The target was a DUF5071 domain-containing protein from Paenibacillus.

Target sequence: MNQELSALILRSKMDYERLEAVRMTDLCEIPEIIPHLLEWTQDLNWPVAIPIIEKLLAYPVFPIFTTQDGIWKDNVIQYYIRELSLEYKTAFTEELVRIVENPTDDEIDDEVVKSAASALEEINQFLLS

Its binding site combined acidic residues, including Asp43, Glu54, Asp69, Glu83 and Asp110, with a more hydrophobic surface formed by Leu44, Ile50, Ile71 and Tyr79. A 63-residue minibinder faced this site mainly with its first helix.

Starting binder sequence: PRASPRALRRASNKVMRALARLRKAQGRESATLAEIVRAVDREVPEFSPEDKRIVTIMVAFGI

Co-folded model of the target and the binder:
């Protein structure tokens, strides 16, 4: 593993030292860190989760919707995708449509379908204006 | 009956999301215990007092 990359991977949900290193880093220069950072968005109660999402808002990333963790998906929709500018938000349209039309069991159980529908309605309203 | 562990996790994440938006709007870094309790009552009013206390602890301690 690249030494620069490994120095940015948080070691715990309370690794404020490496969180600050991530904050000071232009993620465009080390995009390989982005999947590692997305792991910390699984639970918004984790102290590093919200600061990491706020950092990621400047970078158009695609969430990992191959997981069976609907709570993780809902966090990404409700606190990441919906906070993006319209330009970046529309990149998720296809996946949001898939969730509404063909949800997985976790997406049904964790109320992700409702969140995806709401995000789509928001995108559609901007496009019509 | 007591809420399932997954229902508790889902509730805590809803509460944390609501608190994060409130703190951002107010320019604050952390929520007080009173703010957490109010957010739990608002987000999961149907939870028993014991389950609300569990969610409060989860949010307050980052679990």
């Amino acid at each position: 593993m690249n030494q620069e990359l490994s120095a940015l991977i948080l070691r715990s949900k309370m690794d404020y030292e490496r969180l600050e290193a991530v904050r000071m880093t232009d993620l465009c220069e080390i995009p390989e860190i982005i999947p590692h950072l997305l792991e910390w968005t699984q639970d918004l109660n984790w102290p590093v989760a919200i600061p990491i999402i706020e950092k990621l808002l400047a970078y158009p990333v695609f969430p990992i919707f191959t997981t069976q963790d609907g709570i993780w998906k809902d966090n990404v929709i409700q606190y990441y995708i919906r906070e993006l500018s319209l330009e970046y938000k529309t990149a998720f349209t296809e996946e949001l449509v898939r969730i509404v039309e063909n949800p997985t069991d976790d997406e049904i159980d964790d109320e992700v379908v409702k969140s995806a529908a709401s995000a789509l309605e928001e995108i559609n309203q901007f496009l019509l204006s | 009956p007591r809420a399932s562990p997954r229902a508790l996790r889902r509730a805590s994440n809803k509460v944390m999301r609501a608190l994060a938006r409130l703190r951002k709007a107010q320019g604050r870094e952390s929520a007080t215990l009173a703010e957490i309790v109010r957010a739990v009552d608002r987000e999961v009013p149907e939870f028993s007092p014991e389950d609300k206390r569990i969610v409060t602890i989860m949010v307050a301690f980052g679990i």

All structures and effects on binding were computed, and none was tested experimentally. Each round changed binder residues in the best design so far; the contact partners named for them belong to the target.

## Round 1: Arg9→Glu

Binder Arg9, in the first helix, formed salt bridges with target Asp43 and Asp69, hydrogen-bonded to the Gln42 backbone and packed against Ile71. Arg9→Glu rendered the binder far less sticky in the prediction and was discarded. No reliable bound arrangement emerged, probably because the new carboxylate was repelled by the two aspartates.

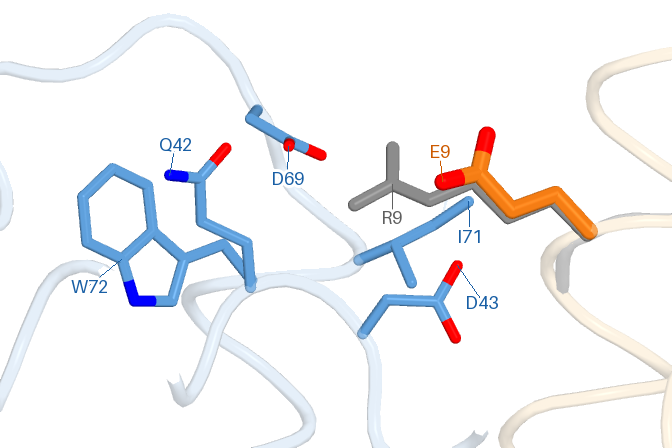
Arg9→Glu overlaid on the earlier pose near Asp43 and Asp69, with the old side chain gray, the new one orange and target residues blue. Here and below, any dashes link polar atoms that lie close in one sampled model; the description keeps to bonds found in a majority of the models.

## Round 2: Pro5→Tyr/Met16→Lys

In the first helix, Pro5 had no steady partner, while Met16 packed against target Leu44 and Ile50. The Pro5→Tyr/Met16→Lys variant lost heavily on predicted affinity and was dropped. Its placement was uncertain. Burying a charged lysine against hydrophobic residues may have been costly, but neither change was tested alone.

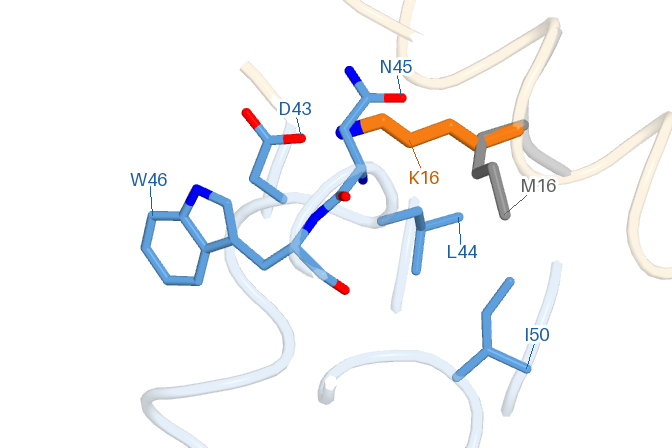
Met16→Lys overlaid on the earlier pose near target Leu44 and Ile50.

## Round 3: Arg9→Tyr

Arg9→Tyr put an uncharged aromatic ring in place of the arginine that bridged target Asp43 and Asp69. It worsened predicted binding and was not kept. The model could not position this variant confidently, suggesting that the starting design relied on those salt bridges.

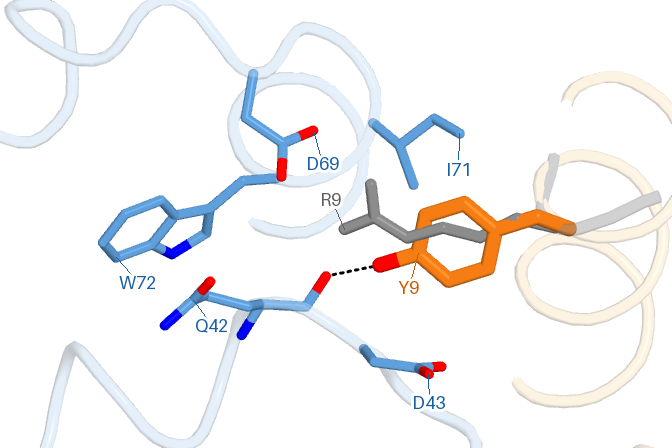
Arg9→Tyr beside target Gln42, Asp43, Asp69 and Ile71.

## Round 4: Arg23→Thr

Arg23, late in the first helix, only grazed target Ile50. Arg23→Thr was classed as neutral for predicted affinity, so arginine stayed. Threonine made no steady contact, and the marginal one it replaced apparently mattered little.

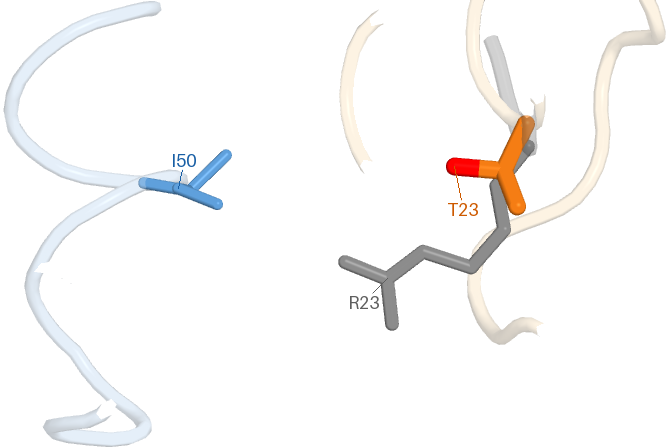
Arg23→Thr near target Ile50.

## Round 5: Arg6→His/Arg9→Asn

Arg6, early in the first helix, formed salt bridges with target Asp69 and Asp110 and packed on Ile71, while Arg9 paired with Asp43 and Asp69. Arg6→His/Arg9→Asn produced much looser predicted binding and was rejected. No dependable pose was found. Removing two positive charges from an acidic patch was the likely cause, although their shares could not be separated.

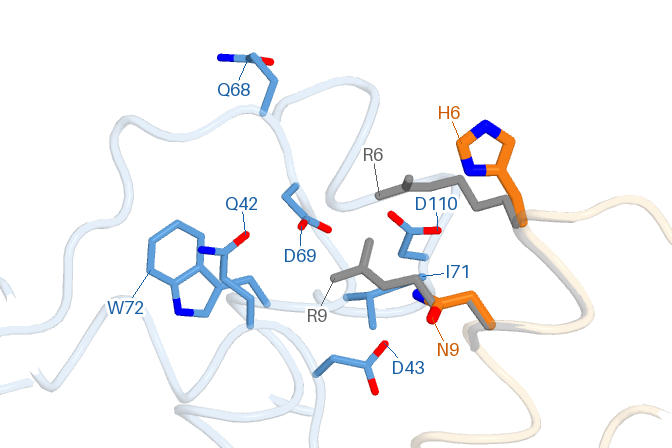
Arg6→His/Arg9→Asn overlaid on the earlier pose near target Asp43, Asp69 and Asp110.

## Round 6: Arg6→Leu

Arg6→Leu exchanged the partner of target Asp69, Asp110 and Ile71 for a purely hydrophobic residue. Introducing it lowered predicted affinity, and arginine was retained. The bound arrangement became uncertain. Leucine might suit Ile71, but it could offer nothing to either carboxylate.

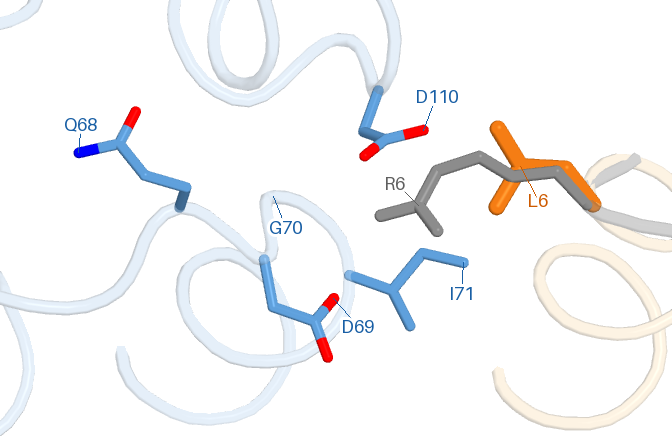
Arg6→Leu beside target Asp69, Ile71 and Asp110.

## Round 7: Val59→Thr

Val59, in the third helix, lightly touched target Asn45. Val59→Thr left the modeled binder about as sticky as before and was not adopted. The similarly sized threonine also just brushed Asn45, while binder Met16 gained packing on that residue, evidently with little effect.

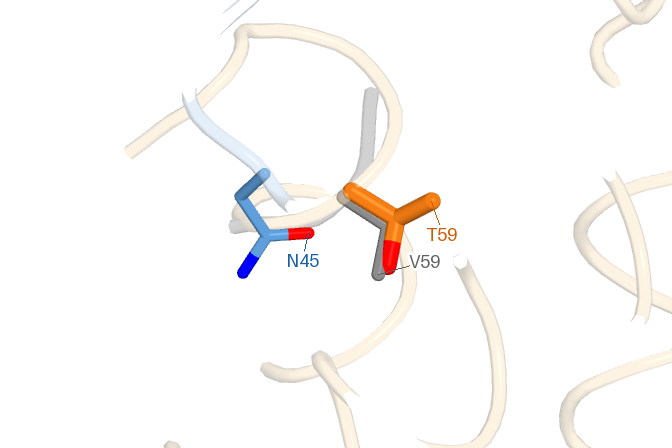
Val59→Thr near target Asn45.

## Round 8: Lys24→Arg

Lys24, toward the end of the first helix, barely reached target Glu83. Against the best design so far, the Lys24→Arg variant won on predicted affinity and was carried forward. Arginine packed against Glu54 and formed salt bridges with both Glu54 and Glu83, although binder Met16 lost its packing on Ile50. The longer reach and broad guanidinium group of arginine probably engaged the glutamates better than lysine could.

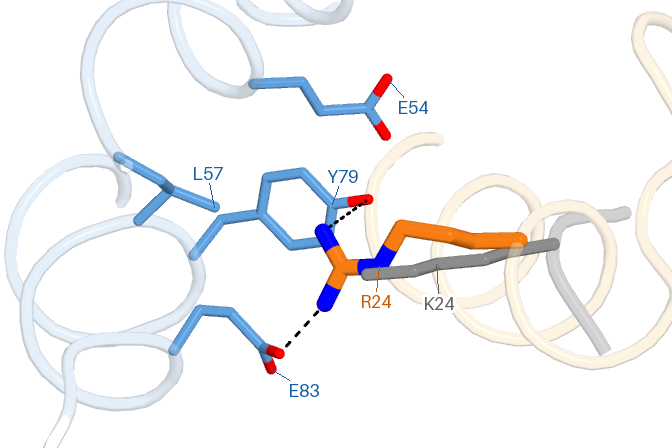
Lys24→Arg beside target Glu54 and Glu83.

## Round 9: Arg17→Ile

Arg17, midway along the first helix, packed on target Leu44, Gln78 and Tyr79 and formed a salt bridge with Asp74. Arg17→Ile greatly improved predicted binding and was adopted. Isoleucine kept the packing without the salt bridge. Elsewhere, binder Asn13 gained packing on Asn75, and Arg9 lost its bridge to Asp43. A compact hydrophobic residue probably suited this surface better because partly burying a charge can cost more than a salt bridge repays.

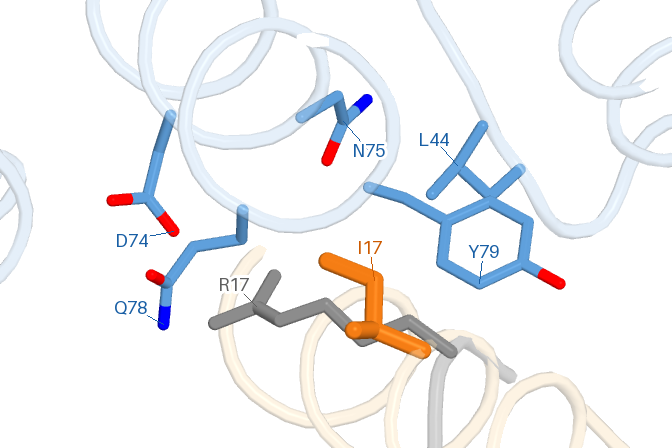
Arg17→Ile among target Leu44, Asp74, Gln78 and Tyr79.

## Round 10: Ala20→Leu

Ala20, a helical turn further on, packed against target Ile50 and Tyr79. Ala20→Leu proved affinity-reducing in the model and was discarded. Leucine touched the same partners, but binder Ile17 and Arg21 lost their packing on Tyr79, and Arg21 lost a salt bridge with Glu83. Added bulk seemingly displaced these neighbors, outweighing the bridges regained by Arg9 with Asp43 and Arg24 with Glu54.

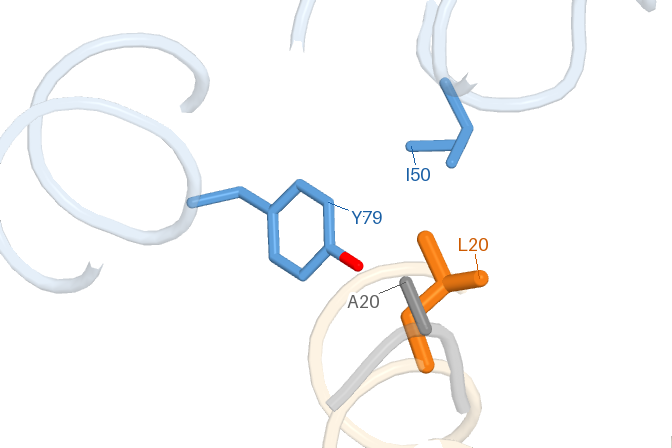
Ala20→Leu beside target Ile50 and Tyr79.

## Round 11: Arg9→Tyr

Arg9→Tyr was tried again, now alongside Ile17 and Arg24. Here Arg9 contacted the target's Gln42 backbone and Ile71 and bridged only to Asp69. The change produced roughly equivalent predicted binding, and arginine remained. Tyrosine preserved the backbone hydrogen bond and packed on Asp43 and Ile71. The contrast with round 3 suggested that the improved interface depended less on this charge.

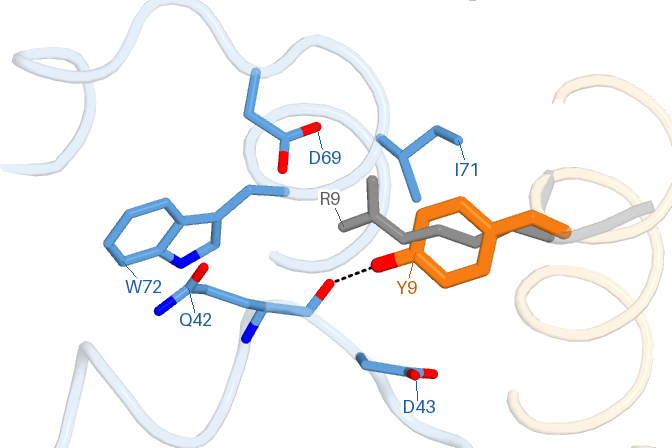
Arg9→Tyr near target Gln42, Asp43, Asp69 and Ile71.

## Round 12: Arg24→Gln

Arg24 packed on target Glu54 and formed a salt bridge with Glu83. Introducing Arg24→Gln lowered the expected affinity, so it was set aside. The shorter, neutral glutamine only grazed Tyr79 and Glu83. Together with the lysine comparison, this implied that both charge and reach counted here.

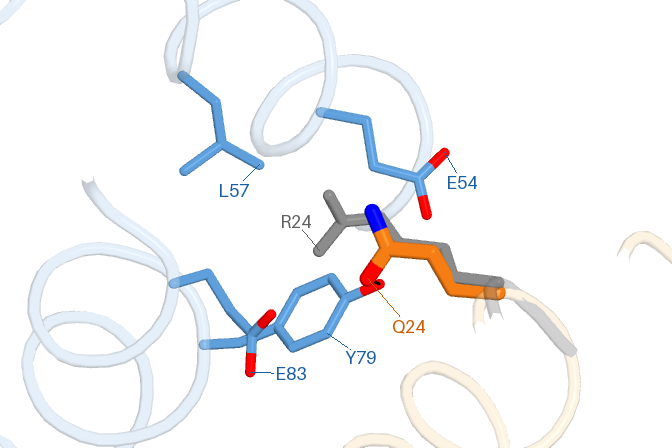
Arg24→Gln near target Glu54, Tyr79 and Glu83.

## Round 13: Asn13→Asp/Arg21→Phe

In the first helix, Asn13 hydrogen-bonded to target Asp43, Asn75 and the Leu44 backbone, and packed on Ile71 and Asn75. Arg21 hydrogen-bonded to the Gln78 backbone, packed on Tyr79 and bridged to Glu83, though it lay near the like-charged Arg82.

Asn13→Asp/Arg21→Phe made the modeled binder far less sticky and was rejected. No trustworthy pose remained. Aspartate would lose a hydrogen-bond donor and repel Asp43, while phenylalanine could not reproduce arginine's polar contacts, so either or both could have been responsible.

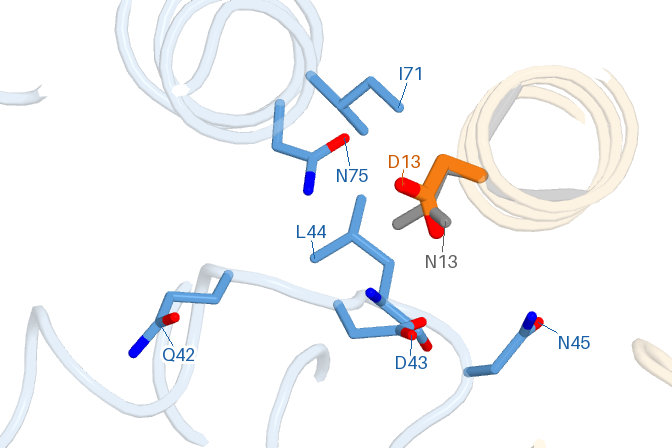
Asn13→Asp overlaid on the earlier pose near target Asp43, Leu44 and Asn75.

## Round 14: Arg6→Met

Arg6 still bridged target Asp69 and Asp110 and lay against Ile71. The Arg6→Met variant lost on predicted affinity and was dropped. Methionine made only faint contact with Ile71. As with leucine, hydrophobic bulk apparently could not replace the charge.

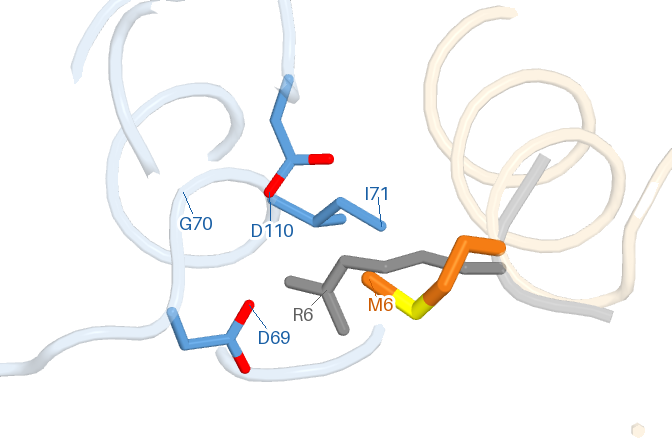
Arg6→Met near target Asp69, Ile71 and Asp110.

## Round 15: Ser12→Ala/Gly62→His

Ser12, in the first helix, hydrogen-bonded to target Asn45, while Gly62, in the C-terminal loop, skimmed Lys13, Asn45 and Pro47. Ser12→Ala/Gly62→His improved predicted binding, and both changes were kept. Alanine barely touched Asn45, but histidine hydrogen-bonded to its backbone and packed on Pro47. Binder Arg9 also recovered its bridge to Asp43. The new histidine contacts or alanine's preference for helices may have helped, but neither change was isolated.

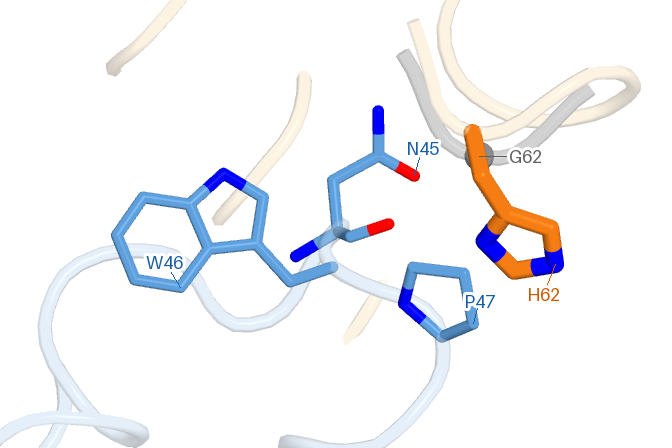
Gly62→His beside target Asn45, Trp46 and Pro47.

## Round 16: Ala34→Asp

Ala34, in the second helix, had no steady target contact. Ala34→Asp was affinity-neutral in the prediction and was not retained. Aspartate likewise found no partner, and was probably too far from the acidic site to be repelled.

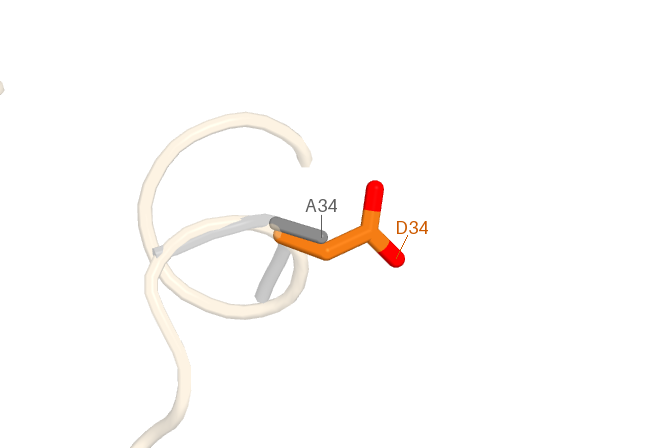
Ala34→Asp, with no target residue close enough to be drawn.

## Round 17: Thr32→Ser

Thr32 sat in a binder loop without a lasting target contact. Thr32→Ser gave essentially the same predicted binding, so threonine stayed. Serine also remained clear of the target, which presumably made the lost methyl group unimportant.

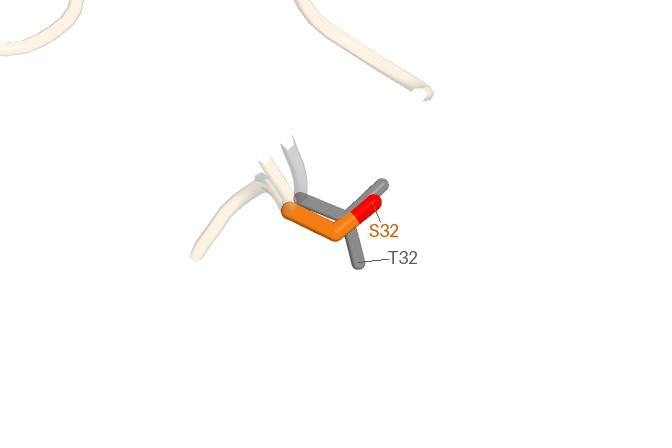
Thr32→Ser, with no target residue within drawing range.

## Round 18: Val15→Ala

Val15 lay in the first helix but made no steady contact with the target. Introducing Val15→Ala left predicted affinity about unchanged, and valine was kept. Alanine made no contact either, and the smaller side chain seemed to be tolerated.

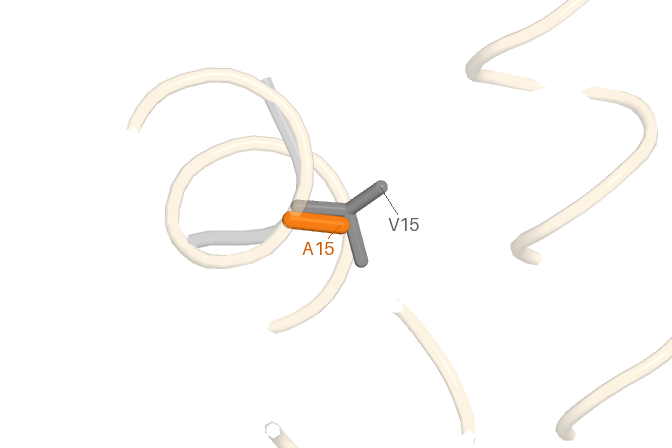
Val15→Ala, with no target residue near enough to show.

## What the predictions favored

The best design overall came from round 15 and carried Ser12→Ala/Arg17→Ile/Lys24→Arg/Gly62→His. It was predicted to bind far better than the starting design, with a confidently modeled interface.

Final binder sequence: PRASPRALRRAANKVMIALARLRRAQGRESATLAEIVRAVDREVPEFSPEDKRIVTIMVAFHI

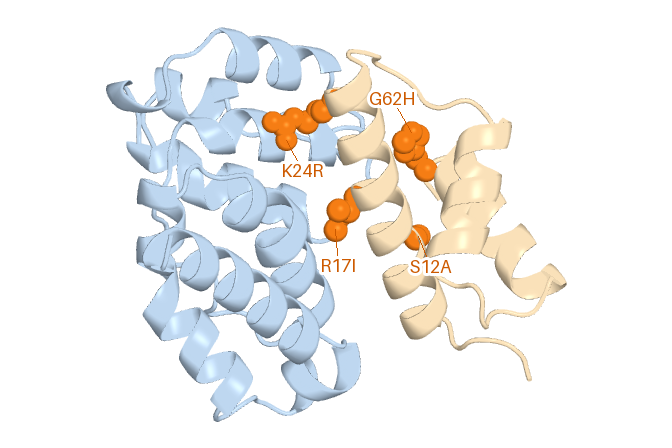
The final complex, with the target pale blue, the binder pale orange and side chains that differ from the start as orange spheres.

The predictions favored a binder helix with positive ends and a largely uncharged middle. At one end, Arg6 and Arg9 met target Asp43, Asp69 and Asp110, supported by Arg10 and Lys14, whose contacts with Asp110 or Glu111 were never varied. Position 6 preferred arginine, while position 9 accepted tyrosine only in the improved design. At the other end, position 24 favored arginine over lysine or glutamine against target Glu54 and Glu83.

In between, the target's Leu44, Ile50 and Tyr79 suited a hydrophobic isoleucine at binder position 17 and a small alanine at 20. Binder Asn13, Met16, Arg21 and His62 supplied further hydrogen bonds and packing, though these positions were changed only in pairs. The models argued against negative charge facing target Asp43 and Asp69, loss of the charge at binder positions 6 or 24, and extra bulk at 20, while changes outside the contact surface offered no predicted gain on their own.